User: The target is ribose 5-phosphate isomerase B.

Target sequence: MSKKFYIATDHAGYAVKAYVKELVTNLGHEIIDLGPDSADRVDYPDFAKKCTEAVIANPGSFGILICGTGIGMSIAANKVSGIRAALCHDHYTAQLTRQHNDANVLCFGERVVGKGVIEDIIDAFASTEFEGGRHATRIGKIEAGCSFGADLG

Starting binder: SMAALVRENPAALAEYRELLAEHGVENVDLDGAAGETPEQRKIRRQMRRQLRRRLRAQGVDVRPYLFR

Folding the sequences together gives this model.
């Protein structure tokens, strides 16, 4: 079943963006590039915002956010209610975050993981389904904390 | 390197040969060749994914070979 992905980076992640788009497309999925359009210096939170907003507006879609370490993207994305962004480093973390955390946004660092590892991460994240069961209960607790903040607003 | 994995591990070589036959090709540079066509790249990506999946199912640790 074809999935829909949104991708954004900062300037550090820009160079690997085309490669990641190719990986996703070769798996038979749709990918929409939310920028930036050049390697010129940008502020990563602006692009985390673009990507997370697209994911929220399109239920069942996924985000990919890339910066130097992936950490900033992960932090920024997780401020958005309804986003579960996972900083992944390998096949195992990408697989388990889908199986157990129902992550809807994948984060990684271009300066942390090489292209072979990126391929492995994308394959795992795109092909792995949420297991449900007791994991859904745990996600409910995470979302209740987010709802607590949302109820104040 | 995935090419190194095939050179160093007999199970990986066996799976590589089976995948070549399944794809109907004589040879695939798993790390990518100069002048690679889009069609060759697609096959290479498919074979790399299939090889990793099969070897993991056999308990082979492929992680050391993903760095370059």
């Amino acid at each position: 079943m074809s999935k829909k992905f949104y991708i954004a980076t900062d300037h550090a992640g820009y160079a690997v963006k085309a490669y990641v788009k190719e990986l996703v497309t070769n798996l038979g999925h749709e990918i929409i590039d939310l920028g930036p359009d050049s390697a010129d210096r940008v502020d990563y939170p602006d692009f985390a915002k673009k990507c997370t907003e697209a994911v929220i507006a399109n239920p069942g879609s996924f985000g990919i956010l890339i910066c130097g370490t992936g950490i900033g993207m992960s932090i920024a994305a997780n401020k958005v209610s309804g986003i579960r962004a996972a900083l992944c480093h390998d096949h195992y973390t990408a697989q388990l975050t889908r199986q157990h955390n129902d992550a809807n946004v994948l984060c990684f660092g271009e300066r942390v993981v090489g292209k072979g590892v990126i391929e492995d991460i994308i394959d795992a994240f795109a092909s792995t389904e949420f297991e449900g069961g007791r994991h859904a209960t745990r996600i409910g607790k995470i979302e209740a904390g987010c709802s607590f903040g949302a109820d104040l607003g | 390197s995935m090419a190194a994995l095939v050179r160093e591990n007999p199970a990986a070589l066996a799976e590589y040969r089976e995948l070549l036959a399944e794809h109907g090709v004589e040879n695939v540079d798993l790390d990518g060749a100069a002048g690679e066509t889009p069609e060759q790249r697609k096959i290479r990506r498919q074979m790399r994914r299939q090889l990793r999946r099969r070897l993991r199912a056999q308990g082979v640790d492929v992680r050391p070979y993903l760095f370059r």

All structures and binding outcomes here come from computation rather than measurement. With the starting binder as the reference, how does R56M/L66V fare?

Model: This mutant ranks lower. In the reference, binder R56 on helix 3 rests against target H91 and forms a salt bridge with D120, while binder L66, in the C-terminal loop, lies against target G116 and D120. The mutant cannot be placed reliably on the target. Lost charge or a shorter loop side chain could be responsible, but the pair does not separate them.

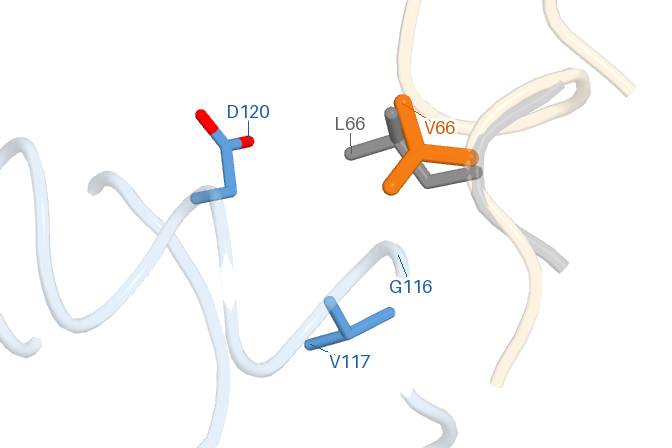
L66V overlaid on the reference pose near target G116, V117 and D120, with the old side chain gray, the new one orange and target residues blue. Here and below, any dashes link polar atoms that lie close in one sampled model; the text goes by what most predictions agree on, which may be fewer bonds.

User: What does R52V do?

Model: It is predicted to be damaging. Binder R52 reaches from helix 3 into an acidic cluster, forming salt bridges with target E119, D120 and D123. Valine is short and uncharged, so it probably cannot serve that cluster, although the mutant's modelled position is too uncertain to show its contacts.

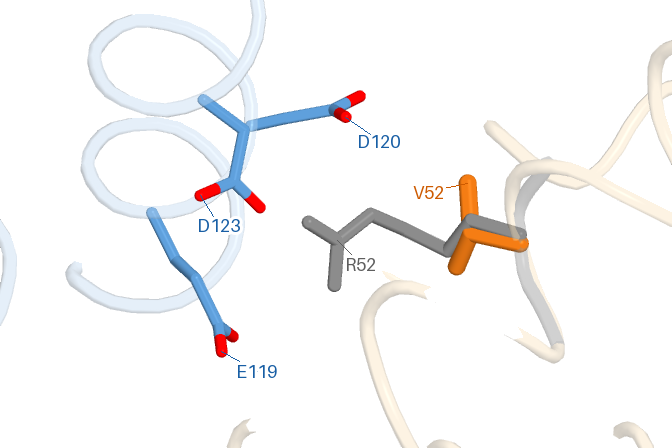
R52V overlaid on the reference pose, with target E119, D120 and D123.

User: And a polar residue there, R52N?

Model: R52N also comes out behind in the prediction, with no dependable binding geometry. Asparagine can donate hydrogen bonds, but it lacks arginine's reach and charge, which suggests that polarity alone is not enough for these target carboxylates.

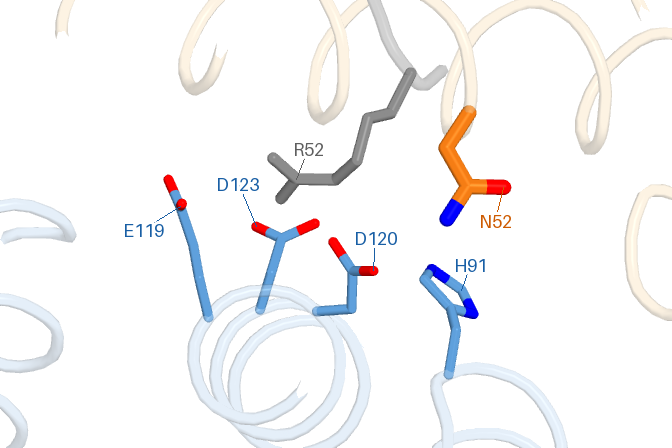
R52N with target H91, E119, D120 and D123.

User: How about R45K?

Model: That edit is predicted to destabilize the complex. Binder R45, on helix 3, lies against target Y19 and L23 and pairs with E119. Lysine keeps the charge, so the broad, flat end of arginine may matter for packing. This remains an inference, since the mutant has no well-defined placement.

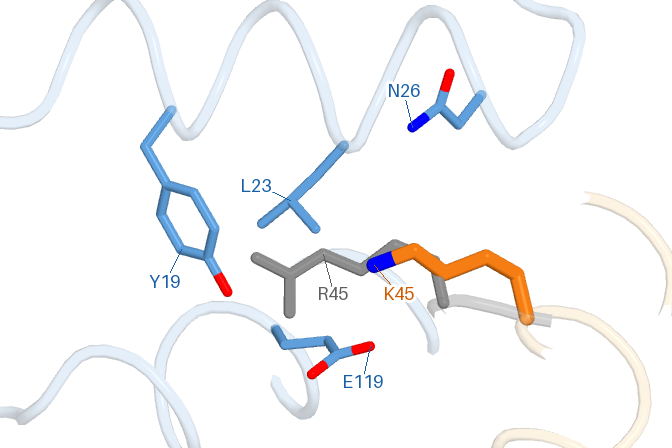
R45K with target Y19, L23, N26 and E119.

User: What happens with R52T?

Model: It ranks lower than the reference, and its position on the target is unresolved. Threonine's hydroxyl sits close to the backbone, a poor substitute for a long cationic side chain. As with valine and asparagine, loss of the salt bridges is the likely cost.

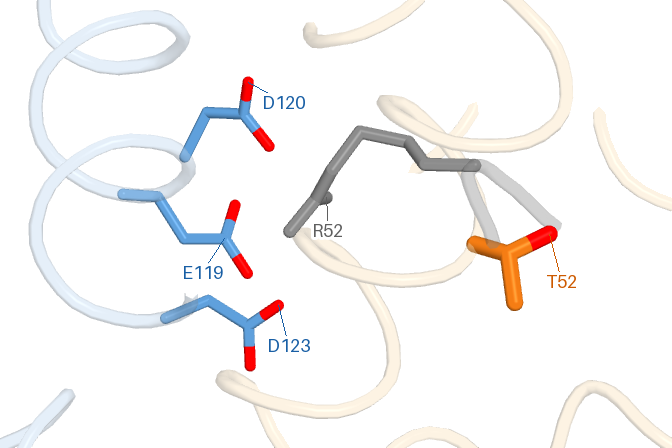
R52T with target E119, D120 and D123.

User: How does R56Q/F67L compare?

Model: The pair is predicted to be damaging. Glutamine removes the charge that binder R56 offers target D120, and leucine replaces the ring of binder F67, a loop residue resting on target V117. No trustworthy arrangement emerges for the mutant, and neither edit can be blamed individually.

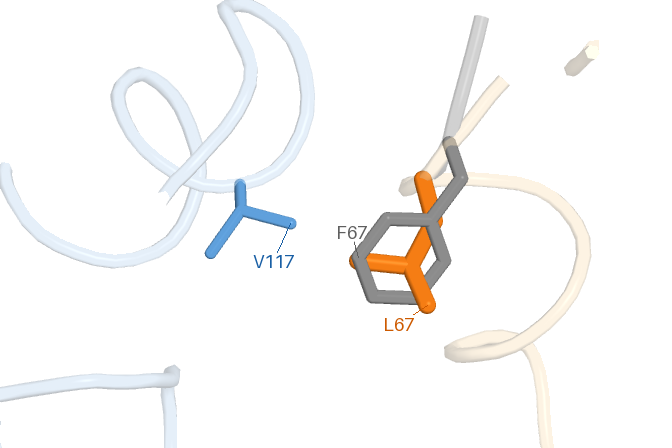
F67L overlaid on the reference pose beside target V117.

User: What about F67E?

Model: F67E comes out ahead in the prediction and becomes the reference. Where phenylalanine sits against target V117, glutamate only grazes it. The aromatic contact therefore seems dispensable, but the contacts do not explain why glutamate is preferred.

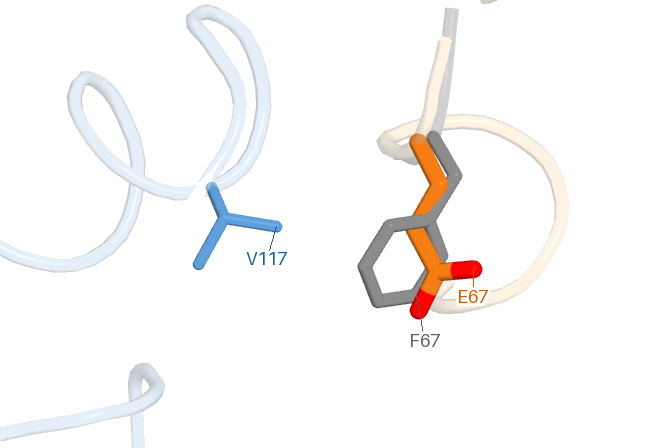
F67E beside target V117.

User: With E67 in place, what does R48H/L66Q do?

Model: It ranks far lower. In the reference, binder R48 on helix 3 lies against target E119 and forms a salt bridge with it, and binder L66 contacts target D120. Histidine is shorter and mostly neutral, while glutamine makes a hydrophobic position polar. Either could hurt, and the mutant's placement is too doubtful to say more.

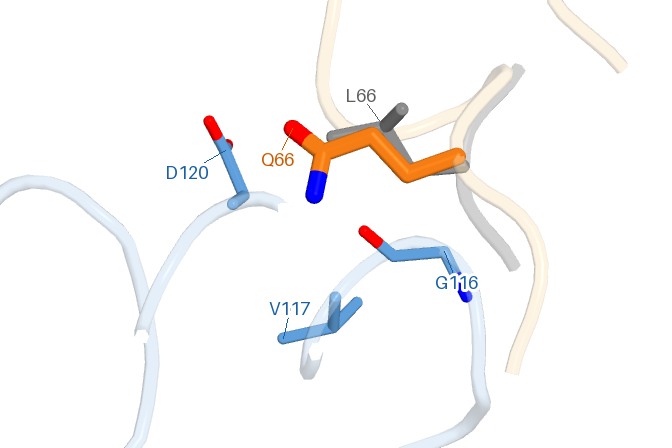
L66Q overlaid on the reference pose, with target G116, V117 and D120.

User: And R56H on its own?

Model: R56H is predicted to be strongly damaging, leaving no reliable bound arrangement. As a single edit, it shows that position 56 matters in its own right. Histidine probably cannot reproduce the way arginine both lies along target H91 and brings a positive charge to D120.

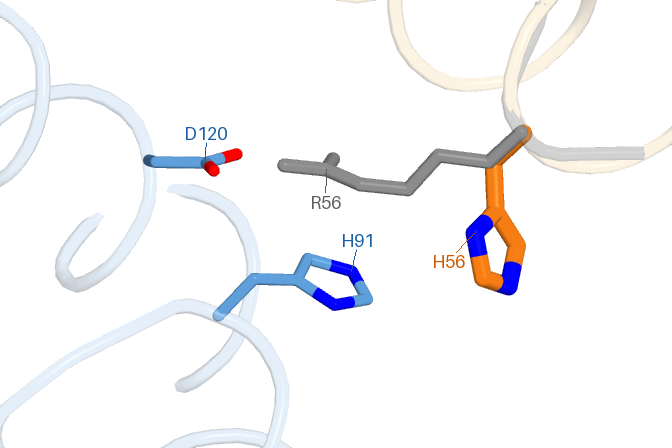
R56H overlaid on the reference pose, with target H91 and D120.

User: How does R52E fare?

Model: It comes out far behind in the prediction. The edit puts a negative charge where arginine pairs with target E119, D120 and D123. The new contacts cannot be read with confidence, but trading attraction for repulsion is a plausible cause.

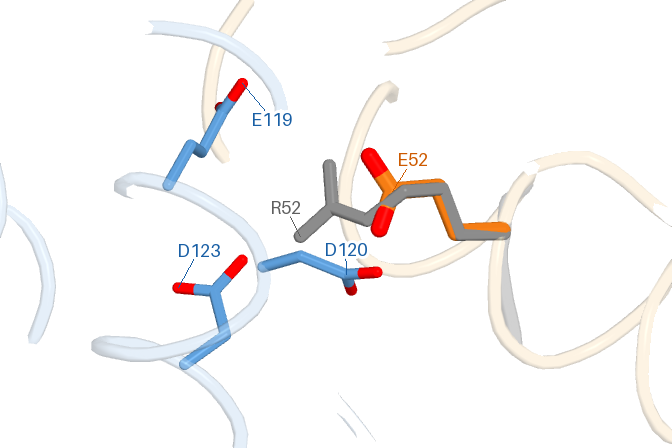
R52E overlaid on the reference pose, with target E119, D120 and D123.

User: What is the effect of R41K?

Model: R41K is predicted to be advantageous, and it joins F67E in the reference. Just before this edit, binder R41 on helix 3 meets target E22 through a salt bridge alone. Lysine keeps that bridge and also settles against E22, so it may fit the spacing better. The same exchange ranks lower at position 45, a reminder that a conservative edit depends on its surroundings.

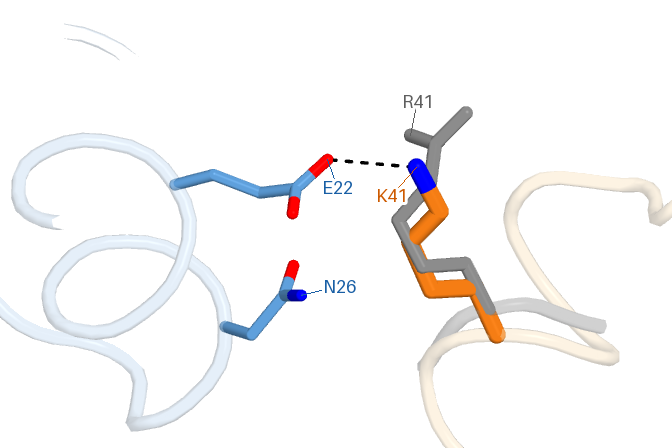
R41K with target E22 and N26.

User: What about R45Y/R49A?

Model: This mutant ranks far higher, and both edits are carried forward. In the outgoing reference, binder R45 contacts target L23 and forms a salt bridge with E119. Y45 gives up that bridge, but lies against target E22, L23, N26 and E119 and hydrogen-bonds to E22. One helical turn along, binder A49 keeps arginine's contact with target D123 and loses the one with L27.

Elsewhere, binder K41 and K42 now rest on target N26, and binder R53 gains a salt bridge with target D123. A broad ring beside a small residue may let helix 3 seat more snugly, though the credit belongs to the pair.

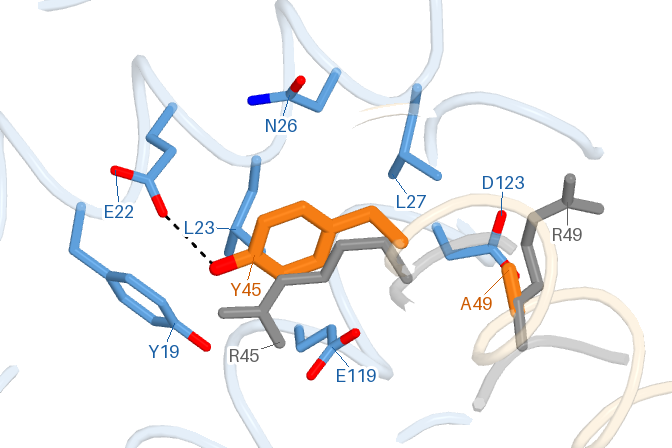
R45Y/R49A with target Y19, E22, L23, N26, L27, E119 and D123.

User: On that reference, what does R48I do?

Model: It is predicted to destabilize the complex greatly. Binder R48 forms a salt bridge with target E119, which isoleucine scarcely reaches, and binder Y45 loses its contact with E119 too. Binder E67 no longer sits near that same negative charge, but any relief appears too small to offset the losses.

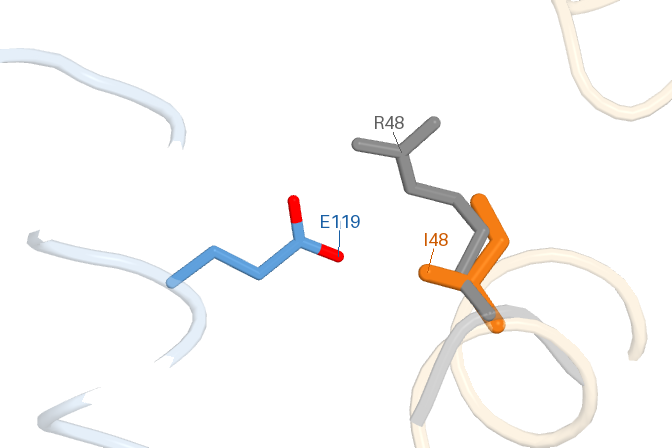
R48I beside target E119.

User: And A21R?

Model: A21R is predicted to be tolerated, ranking about level with the reference, which keeps A21. This position is on binder helix 2, and neither alanine nor arginine makes a persistent contact with the target. Extra positive charge seems to offer little without a partner.

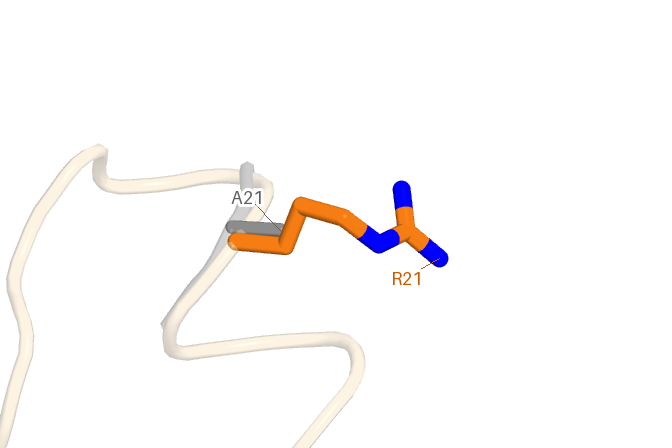
A21R, with no target residue near enough to be drawn.

User: How does A49Y compare?

Model: It ranks lower. Tyrosine touches target D123 just as alanine does, but binder K41 loses its contact with target N26, and binder Y45 loses both its packing and its hydrogen bond with target E22. Bulk at position 49 may shift the helix away from those partners, which would fit the earlier result for the pair containing R49A.

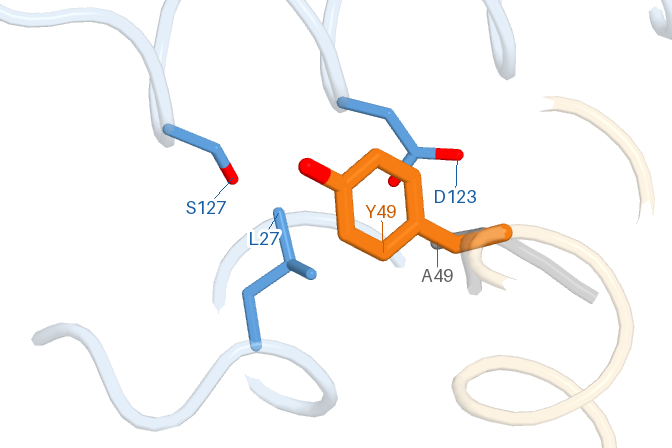
A49Y with target L27, D123 and S127.

User: What happens with L66S?

Model: The mutant comes out far behind in the prediction. Binder L66 covers target G116, V117 and D120, whereas serine only brushes G116 and V117. Binder R52 also loses its packing against target D120 and its salt bridge with D123, and the backbone hydrogen bond between binder E67 and target G116 disappears. Leucine likely anchors the loop and supports its neighbors, consistent with the lower ranks of the pairs containing L66V and L66Q.

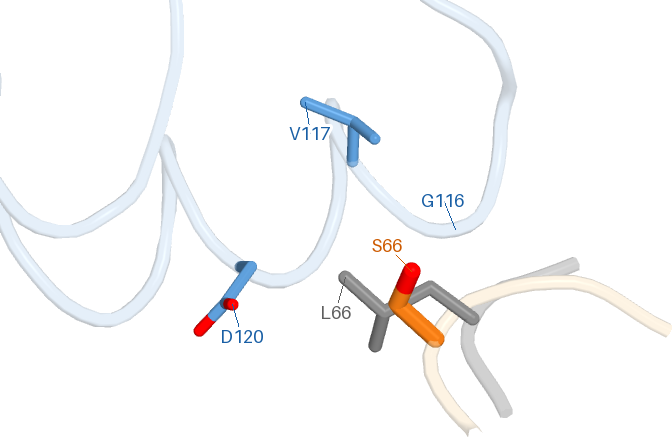
L66S with target G116, V117 and D120.

User: How about Y45S/R56Y?

Model: Together they are predicted to be damaging. Of the target residues that binder Y45 touches, serine keeps only N26, and binder K41 stops resting against target E22 and N26. Binder Y56 lies against target H91 and D120, with a hydrogen bond to D120 in place of the salt bridge. Binder Q46 gains a hydrogen bond to the backbone of target N26, apparently too little to compensate. The cost could come from the lost ring at 45, the lost charge at 56, or both.

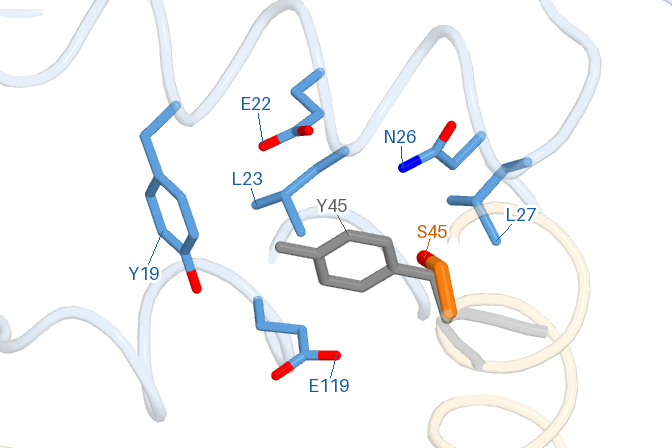
Y45S with target Y19, E22, L23, N26, L27 and E119.

User: What does E67N do?

Model: E67N ranks lower. Binder E67 makes a backbone hydrogen bond with target G116 but sits near the like-charged E119. Asparagine removes that charge, keeps the bond and adds another to the backbone of target V117. Binder R68 also gains a backbone hydrogen bond with target G114 and a contact with V117, while binder L66 loses its own contact with V117. That loss may matter, but these mostly favorable-looking changes do not clearly explain the outcome.

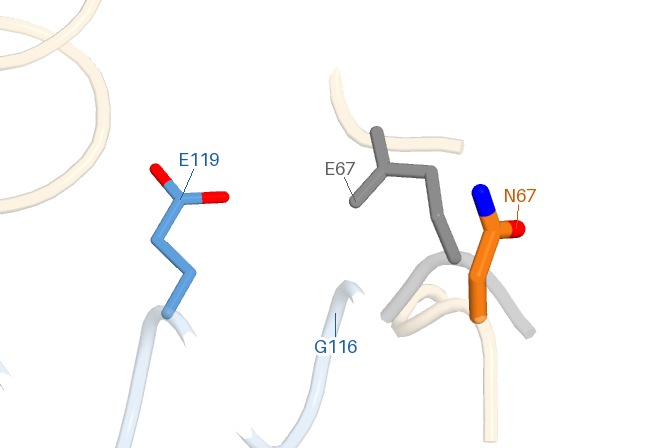
E67N with target G116 and E119.

User: And Q46M?

Model: It comes out about even in the prediction, so the reference keeps Q46. At this helix 3 position, glutamine and methionine both merely skim target N26 and L27, probably too lightly for their different chemistry to count.

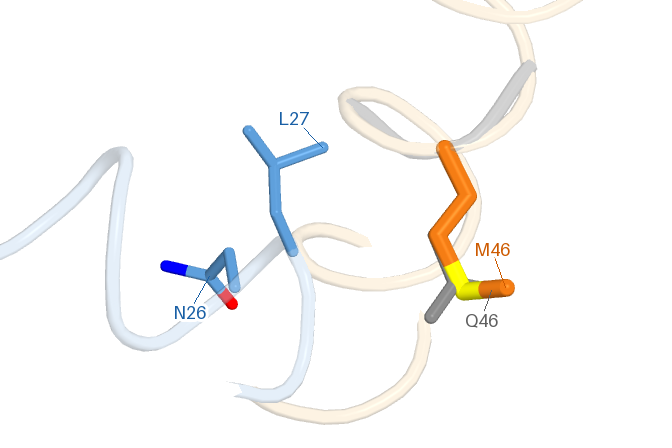
Q46M with target N26 and L27.

User: Which design ranks highest overall?

Model: The one carrying R41K/R45Y/R49A/F67E. It ranks far higher than the starting binder, and its interface is predicted with confidence.

Final binder: SMAALVRENPAALAEYRELLAEHGVENVDLDGAAGETPEQKKIRYQMRAQLRRRLRAQGVDVRPYLER

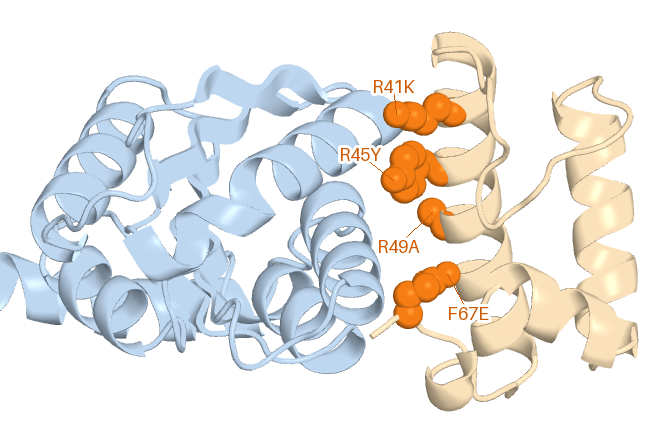
The whole final complex, with the target pale blue, the binder pale orange and the side chains that differ from the start as orange spheres.

User: What does this target want from a binder?

Model: The predictions favor a helix that presents long, positive side chains to the target's acidic surface. Binder R48 pairs with target E119, R52 with E119, D120 and D123, R53 with D123, and R56 with D120 while resting on H91. Single edits support arginine at 48, 52 and 56, whereas the role of R53 rests on its modelled contact alone. At binder position 41, lysine is preferred to arginine opposite target E22.

Shape counts alongside charge. Tyrosine at 45 and alanine at 49 are favored as a pair, with the ring spread across target E22, L23, N26 and E119 and the small side chain against D123. In the binder's loop, the predictions favor hydrophobic leucine at 66, over target G116, V117 and D120. Glutamate at 67 ranks above phenylalanine and asparagine, for reasons the contacts leave unclear.

The edits tried at binder positions 21 and 46 make little predicted difference. The changes to avoid are short or neutral replacements for the arginines at 48, 52 and 56, a negative charge at 52, lysine at 45, a bulky ring at 49 and a small polar residue at 66.